The target is an OmpR/PhoB-type domain-containing protein from Actinomycetota.

Target sequence, whose residues are named without a prefix: MANSPLGPAETAVLRVLVDRVGRVTGRPDLNRLAGLDGSERRCDAALVTLRRLLGPGSIKTIRRRGWMLSEQSVDSARFLLDSRR

Starting antibody Fv, with heavy (H:) and light (L:) chains each numbered sequentially: VH: DVQLQESGPSLVKPSQTLSLTCSVTGDSISSGIWSWIRKFPGNRLEYMGFVVPSGIAFYNPSLKSRISITRDTSKNQYYLDLNSVTTEDTATYYCANKRLQYWGQGTLVTVSA VL: DIVLTQSPATLSVTPGNSVSLSCRASQSIDDYLHWYQQKSHESPRLLIKYASTLLSGIPSRFSGSGSGTDFTLSINSVETEDFGMYFCQQSYDWPFTFGGGTKLEIK

A model of the two together, with the target as the first chain:
Amino acid sequence: MANSPLGPAETAVLRVLVDRVGRVTGRPDLNRLAGLDGSERRCDAALVTLRRLLGPGSIKTIRRRGWMLSEQSVDSARFLLDSRR
Amino acid sequence: DVQLQESGPSLVKPSQTLSLTCSVTGDSISSGIWSWIRKFPGNRLEYMGFVVPSGIAFYNPSLKSRISITRDTSKNQYYLDLNSVTTEDTATYYCANKRLQYWGQGTLVTVSA
Amino acid sequence: DIVLTQSPATLSVTPGNSVSLSCRASQSIDDYLHWYQQKSHESPRLLIKYASTLLSGIPSRFSGSGSGTDFTLSINSVETEDFGMYFCQQSYDWPFTFGGGTKLEIK
Repeated sequence: MANSPLGPAETAVLRVLVDRVGRVTGRPDLNRLAGLDGSERRCDAALVTLRRLLGPGSIKTIRRRGWMLSEQSVDSARFLLDSRR
Repeated sequence: DVQLQESGPSLVKPSQTLSLTCSVTGDSISSGIWSWIRKFPGNRLEYMGFVVPSGIAFYNPSLKSRISITRDTSKNQYYLDLNSVTTEDTATYYCANKRLQYWGQGTLVTVSA
Repeated sequence: DIVLTQSPATLSVTPGNSVSLSCRASQSIDDYLHWYQQKSHESPRLLIKYASTLLSGIPSRFSGSGSGTDFTLSINSVETEDFGMYFCQQSYDWPFTFGGGTKLEIK
């Protein structure tokens, strides 16, 4: 099979961030909405991988609030979501 | 307004590496996703691969380990290298953005002894 | 890989008449199907994205329909500048793939 750009955890996290463009998503909401409850390491690892793929500044950390997809990265993020099964 | 232009040799010998350059104007390549597509004789199109903002590339499995897509953000260029070519690699090669809305003019590369 | 089968391979039409071009996917691809036109000596041009969304600057005589596995590109009242090749392309799963094309030619 082809080497997919995104694994399941990355796909789930990225979908949440894309669905919430313009809004900050806190860790409890991100874990719940991405279906990663009980594994903060999987969520954090997914965020690291997504930043590596989309580049620095693609996912902003909003101190004490959570994460938000930068506006410049929205179209690239949607493209990567389209490239998975 | 974004424009793309392919450049490179039009003739490559079998077993050599086919190397092409895409020059992009009107936008920076550093934050986008950029692609290579080829069209074989007989009108068959193939999406060869793309490179993401970090510089990591993803390839069509049909090309296995023969393909490499790289970029130089300081020159606003990205590149295709296709190793160990055969006559079956004869095609018109296009660079394009990720969703294939902006295309280069295409460059015919013939692989012949 | 997802195979896209376009039919017919060649479609002859008198200008002013309407035509429909078919693209069938080997599995459901929801609406992740895009249509391109390529005239002689030109690069492909995106006409329709996501099955039915017409790109800005494309004449309204072009339209797309379908979802799942069966998709149609329709051209009302074909004009002489419409002759050329038409390709469908799926973006549902990697690797992205193209159909074999339909040649639209004058009857």

All structures and outcomes below are computed predictions, and none is measured in the laboratory.

## L:Tyr92Leu

L:Tyr92, in CDR-L3, only grazes target residues Asp82 and Arg84. The swap to leucine loosens the binder's predicted hold relative to the starting design, which remains the parent. The mutant cannot be placed reliably on the target. Such slight contacts do not explain the loss, though the aromatic ring may help to shape the loop.

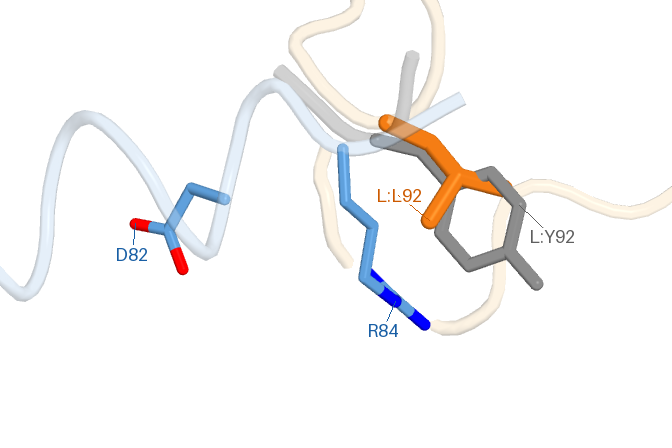
L:Tyr92Leu beside Asp82 and Arg84, with the old side chain in gray, the new one in orange and target residues in blue. In every panel, a dashed line is a polar contact in that particular model; the description keeps to bonds found in a majority of the models.

## H:Gly32Lys

H:Gly32, in CDR-H1, has no consistent contact with the target. In the lysine mutant, the modelled interaction is essentially preserved, and the parent is retained. Lysine finds no steady partner either, which suggests that this position has spare room but little for a charge to engage.

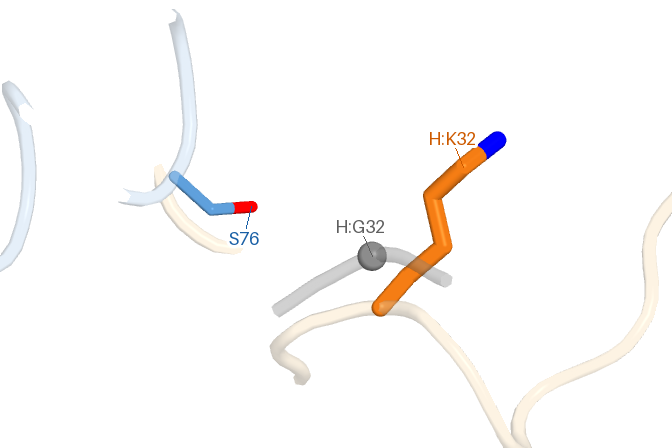
H:Gly32Lys near Ser76.

## L:Trp94Leu

L:Trp94, in CDR-L3, brushes Ala2, Asn3 and Ser83. Predicted affinity improves with leucine, and this mutant becomes the parent. Leucine packs against Pro5 in the target's N-terminal loop, where it probably fits more easily than the bulky indole. Elsewhere, H:Ser31 gains a hydrogen bond to Ser76 and H:Ser54 one to the Leu53 backbone, while H:Arg99 loses its bond to the Asp75 backbone.

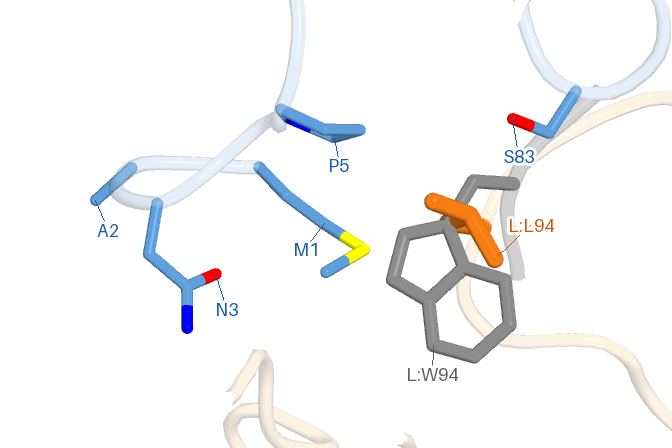
L:Trp94Leu with Ala2, Asn3, Pro5 and Ser83.

## H:Pro53His

H:Pro53, in CDR-H2, rests against the helical residue Leu54. The prediction for histidine is a large reduction in binding, so proline stays. No dependable pose emerges for the mutant. Proline offers a compact nonpolar surface and restrains the backbone, and a larger, polar imidazole probably supplies neither.

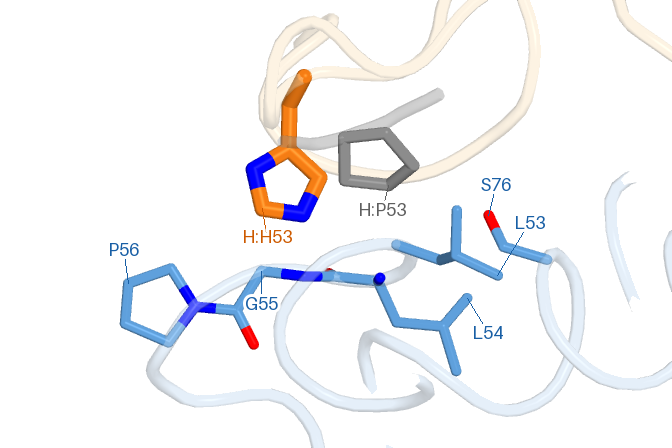
H:Pro53His laid onto the parent's pose, with Leu53, Leu54 and Ser76.

## L:Leu94Ile

L:Leu94, which packs against Pro5, is swapped for its isomer. Isoleucine leaves the predicted hold looser than the parent's and is discarded. It still reaches Pro5 and adds Ser83, while H:Ser54 trades its bond to the Leu53 backbone for contact with Arg52. The contacts give no clear explanation, but branching next to the backbone may suit this loop poorly.

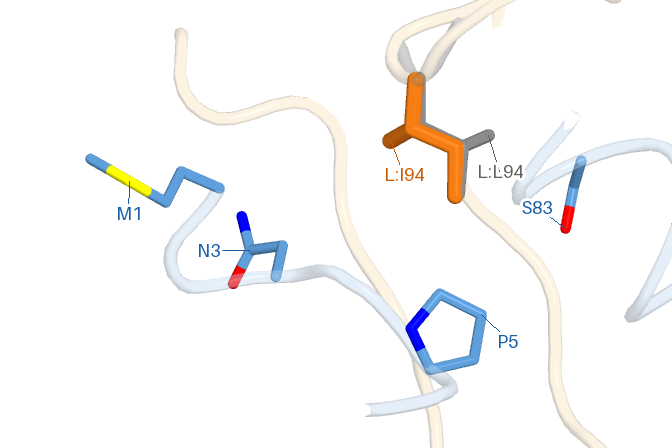
L:Leu94Ile with Asn3, Pro5 and Ser83.

## H:Phe50Val and H:Lys98Gln

H:Phe50, in CDR-H2, lies lightly against Pro5, Phe79 and Leu80. H:Lys98, in CDR-H3, packs against Asp75 and Phe79 and forms a salt bridge with the former. In the double mutant, the computed interaction is greatly weakened, and neither swap is kept. The model settles on no trustworthy pose. An aromatic ring and a positive charge disappear together, so their effects cannot be separated.

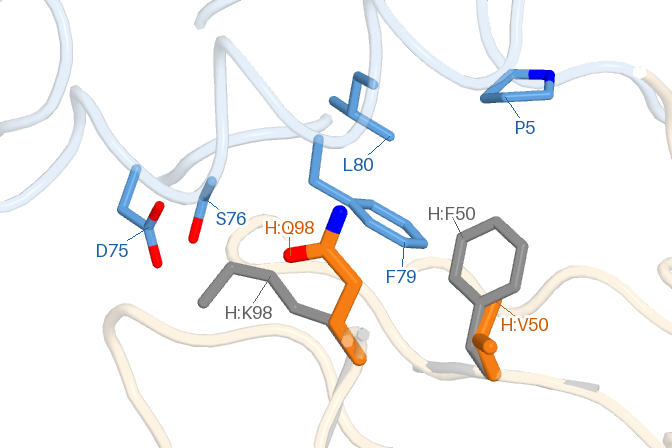
H:Phe50Val and H:Lys98Gln laid onto the parent's pose, with Pro5, Asp75, Phe79 and Leu80.

## H:Ser31Asn and L:Tyr32Arg

H:Ser31, in CDR-H1, makes a backbone hydrogen bond to Ser76, and L:Tyr32, in CDR-L1, lies against Asp82 and Arg85. Predicted affinity rises after the two swaps, and both are carried forward. Asparagine keeps the bond and extends to Gln72, whereas arginine makes only glancing contact with Asp82. The added reach or a positive charge near the aspartate could account for the gain.

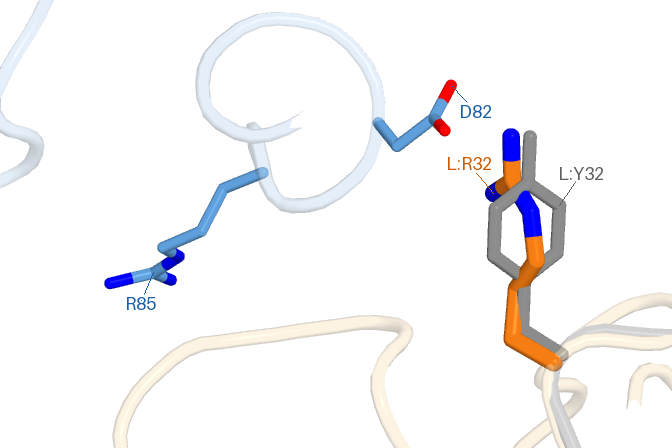
L:Tyr32Arg with Asp82 and Arg85.

## H:Phe50Leu and H:Lys98Tyr

H:Phe50 still skims Pro5, Phe79 and Leu80, and H:Lys98 still touches Phe79 and pairs with Asp75. Swapping them for leucine and tyrosine is predicted to reduce binding sharply, and the parent stands. Both new residues contact Phe79, and tyrosine also meets Asp75, but the pose shifts. H:Val52 moves from Leu53 to Phe79, and H:Ile33 leaves Leu80. Losing the ring at H:50 or crowding H:98 may unseat the binder.

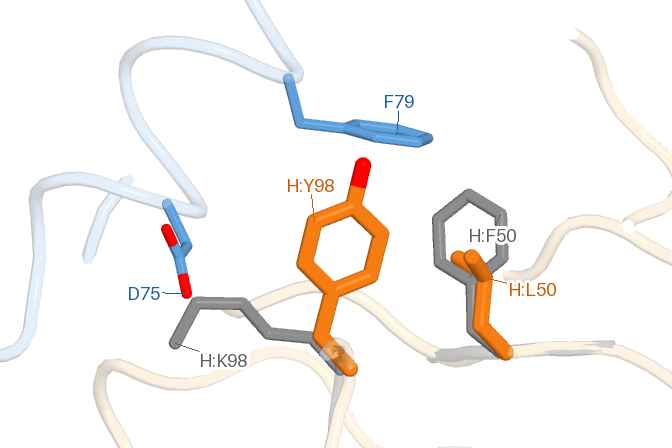
H:Phe50Leu and H:Lys98Tyr with Asp75 and Phe79, the parent laid onto the mutant's pose.

## L:Leu94Val

In the current parent, L:Leu94 contacts Met1 and Pro5. Valine slackens the predicted hold, so leucine remains. The shorter side chain loses both partners and only brushes Asn3 and Ser83. Taken with the isoleucine mutant, this suggests a preference for leucine's combination of reach and an unbranched β-carbon.

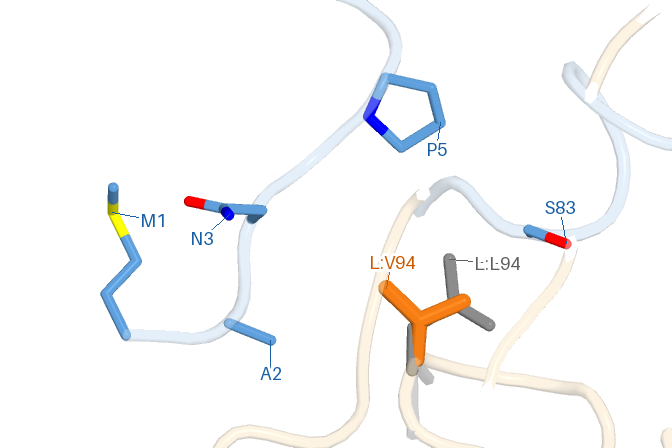
L:Leu94Val with Met1, Asn3, Pro5 and Ser83.

## H:Asn31Thr and H:Arg99Asn

H:Asn31 touches Gln72 and bonds to Ser76, while H:Arg99, in CDR-H3, forms a salt bridge with Asp75 and packs against Phe79. In this mutant, the modelled interaction is weakened, and the swaps are dropped. Threonine keeps the backbone bond but loses Gln72. Asparagine at H:99 makes no lasting contact, and H:Lys98 also lets go of Asp75. Losing both salt bridges is a plausible cause, although the threonine may contribute.

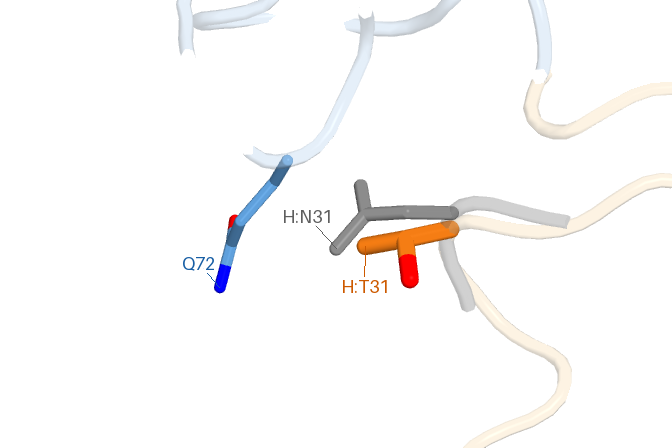
H:Asn31Thr beside Gln72.

## H:Lys98Gly and L:Phe96Arg

H:Lys98 pairs with Asp75 and touches Phe79, and L:Phe96, in CDR-L3, lies against Phe79 and Ser83. Predicted affinity improves after the two swaps, giving a new parent. Glycine scarcely meets Phe79, but L:Arg96 both packs against it and hydrogen-bonds to its backbone. H:Arg99 gains packing and a backbone bond at Arg78, while H:Ile33 loses Leu80.

The lysine's salt bridge is therefore dispensable in this setting. Glycine may free space for the arginines, and L:Arg96 may suit the exposed carbonyls near the end of the target helix, but neither swap is tested alone.

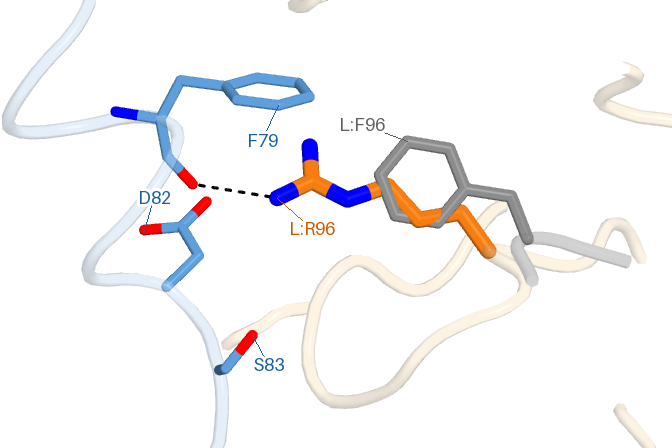
L:Phe96Arg with Phe79, Asp82 and Ser83.

## H:Arg99Pro and L:Tyr50Asp

H:Arg99 now forms salt bridges with Asp75 and Asp82, bonds to the Arg78 backbone and packs against Arg78 and Phe79. L:Tyr50, in CDR-L2, touches and hydrogen-bonds to Asp82. The swaps are predicted to reduce binding and are not adopted. Proline retains only Phe79, the new aspartate has no steady partner, and L:Arg32 and L:Ser91 both lose Asp82. Removing a positive charge and adding a negative one probably makes the binder a poorer match for this acidic patch.

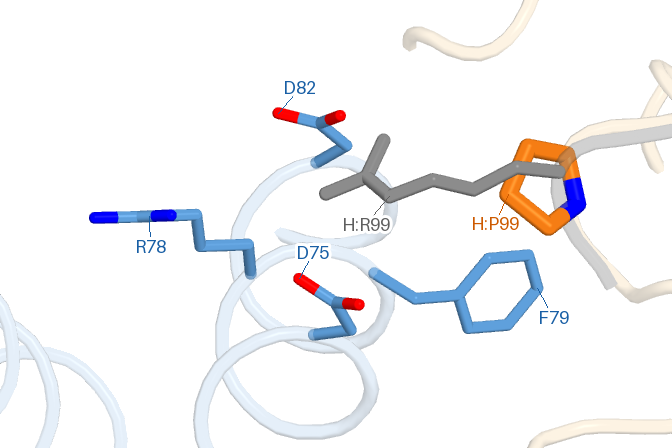
H:Arg99Pro with Asp75, Arg78, Phe79 and Asp82.

## H:Ser54Gly

H:Ser54, in CDR-H2, packs against Leu53, bonds to the backbones of Arg52 and Leu53, and shares a main-chain hydrogen bond with Leu53. Glycine tightens the predicted hold and passes into the parent. Only the main-chain bond survives. Farther away, L:Asp93 and L:Leu94 gain bonds to Asn3, although L:Leu94 slips off Pro5. The local contacts do not explain the gain; glycine's conformational freedom may let the loop turn with less strain.

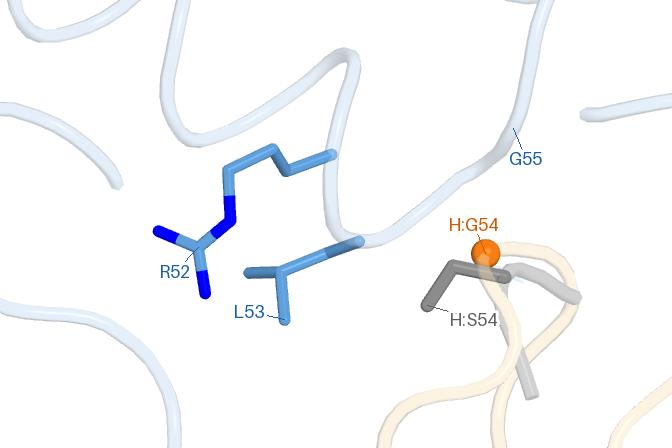
H:Ser54Gly with Arg52, Leu53 and Gly55.

## H:Gly32Leu and L:Tyr92Phe

H:Gly32 grazes Ser76, and L:Tyr92 is in light contact with Asp82, Ser83 and Arg84. In the double mutant, the computed interaction stays about the same, and the parent is retained. Leucine brushes Asp75 and Ser76, and phenylalanine keeps the tyrosine's contacts. L:Leu94 regains Pro5 as the two bonds to Asn3 lapse. Unless the swaps offset each other, the ring at L:92 appears to matter more than its hydroxyl.

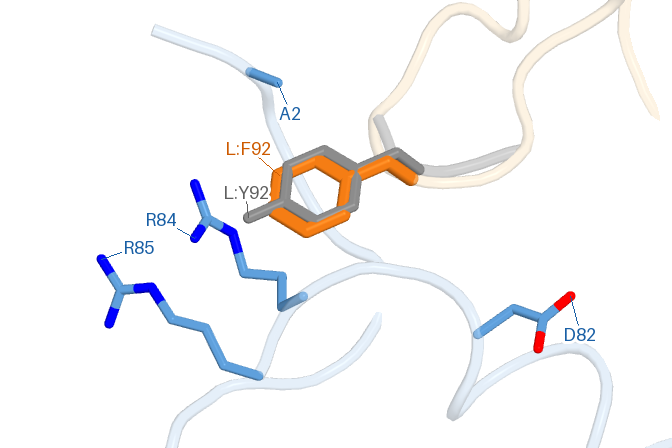
L:Tyr92Phe with Ala2, Asp82, Arg84 and Arg85.

## H:Phe58His and L:Tyr50Asp

H:Phe58, in CDR-H2, spans Pro5 and Leu53, while L:Tyr50 touches and hydrogen-bonds to Asp82. Predicted affinity falls steeply after these swaps, and both are rejected. Histidine keeps Pro5 but loses Leu53. The aspartate again finds no stable contact, and L:Ser91 again loses its bond to Asp82. A polar ring on a hydrophobic patch and repulsion between carboxylates may both contribute.

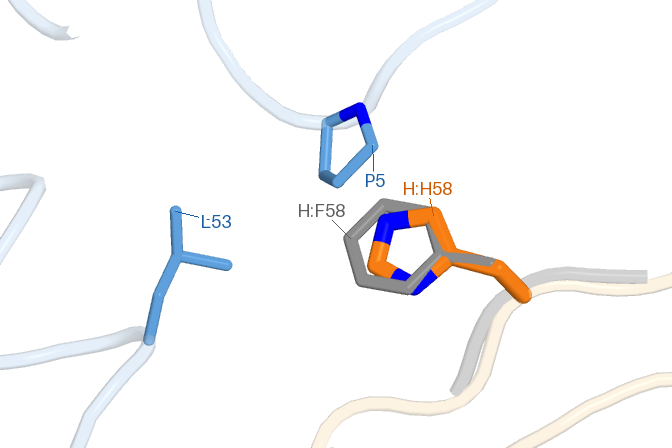
H:Phe58His with Pro5 and Leu53.

## L:Asp93His

L:Asp93, in CDR-L3, touches Ala2 and hydrogen-bonds to the Asn3 backbone. Histidine is predicted to enhance binding and is kept. It packs against Asn3 and bonds to the Arg84 backbone, apparently linking the target's two termini. L:Asp30 gains a salt bridge with Arg84, and L:Ser91 packs against Asp82. These gains presumably outweigh the new proximity of two positive charges, L:Arg32 and Arg84.

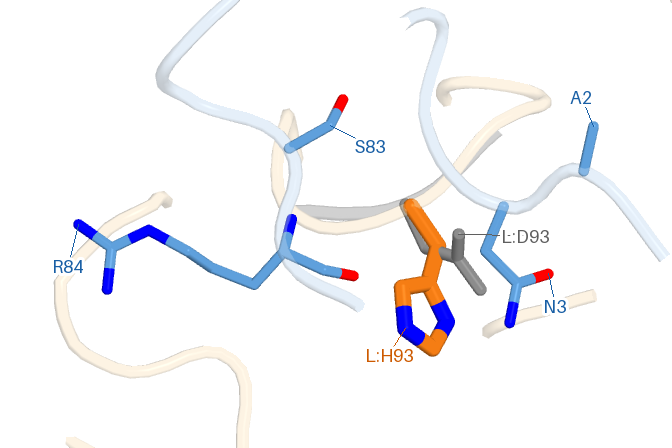
L:Asp93His with Ala2, Asn3, Ser83 and Arg84.

## The resulting design

The L:Asp93His mutant is the best design overall, with a confidently modelled interface and far stronger predicted binding than the starting Fv. It also carries H:Ser31Asn, H:Ser54Gly, H:Lys98Gly, L:Tyr32Arg, L:Trp94Leu and L:Phe96Arg.

Final sequence: VH: DVQLQESGPSLVKPSQTLSLTCSVTGDSISNGIWSWIRKFPGNRLEYMGFVVPGGIAFYNPSLKSRISITRDTSKNQYYLDLNSVTTEDTATYYCANGRLQYWGQGTLVTVSA VL: DIVLTQSPATLSVTPGNSVSLSCRASQSIDDRLHWYQQKSHESPRLLIKYASTLLSGIPSRFSGSGSGTDFTLSINSVETEDFGMYFCQQSYHLPRTFGGGTKLEIK

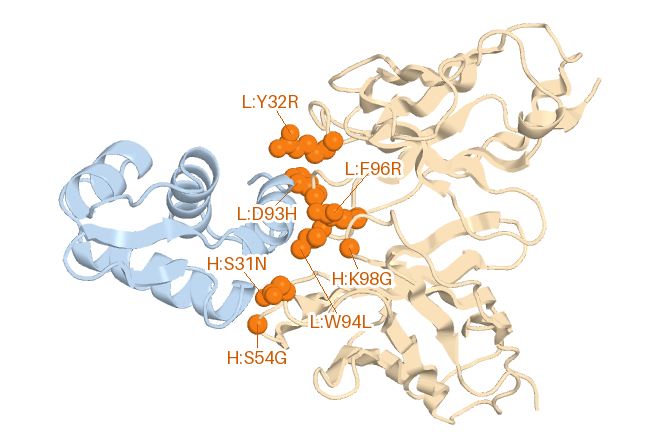
The final complex, with the target in pale blue, the binder in pale orange and side chains that differ from the start as orange spheres.

The predictions favor a binder that grips the target helix from Gln72 to Asp82 with both nonpolar and charged groups. H:Ile33 and H:Phe50 cover Phe79, as do the arginines at H:99 and L:96, and H:Arg99 pairs with Asp75 and Asp82. L:Tyr50, L:Ser91 and L:Arg32 surround Asp82 with hydrogen-bond donors, while H:Asn31 reaches Gln72 and Ser76. Glycine is accommodated at H:98 when L:96 is arginine.

Around Leu53, Leu54 and Pro5, the favored surface is hydrophobic, formed by H:Val52, H:Pro53 and H:Phe58, with glycine at H:54. At the target's termini, the models prefer an aromatic ring at L:92, histidine at L:93 and leucine at L:94. H:32 appears to offer little gain.

Single swaps argue against histidine at H:53, leucine at L:92, and tryptophan or β-branched residues at L:94. With less certainty, because the evidence comes from paired swaps, the predictions also disfavor shrinking H:Phe50, replacing H:Arg99, making H:58 polar and placing an acid at L:50, next to the target's Asp82.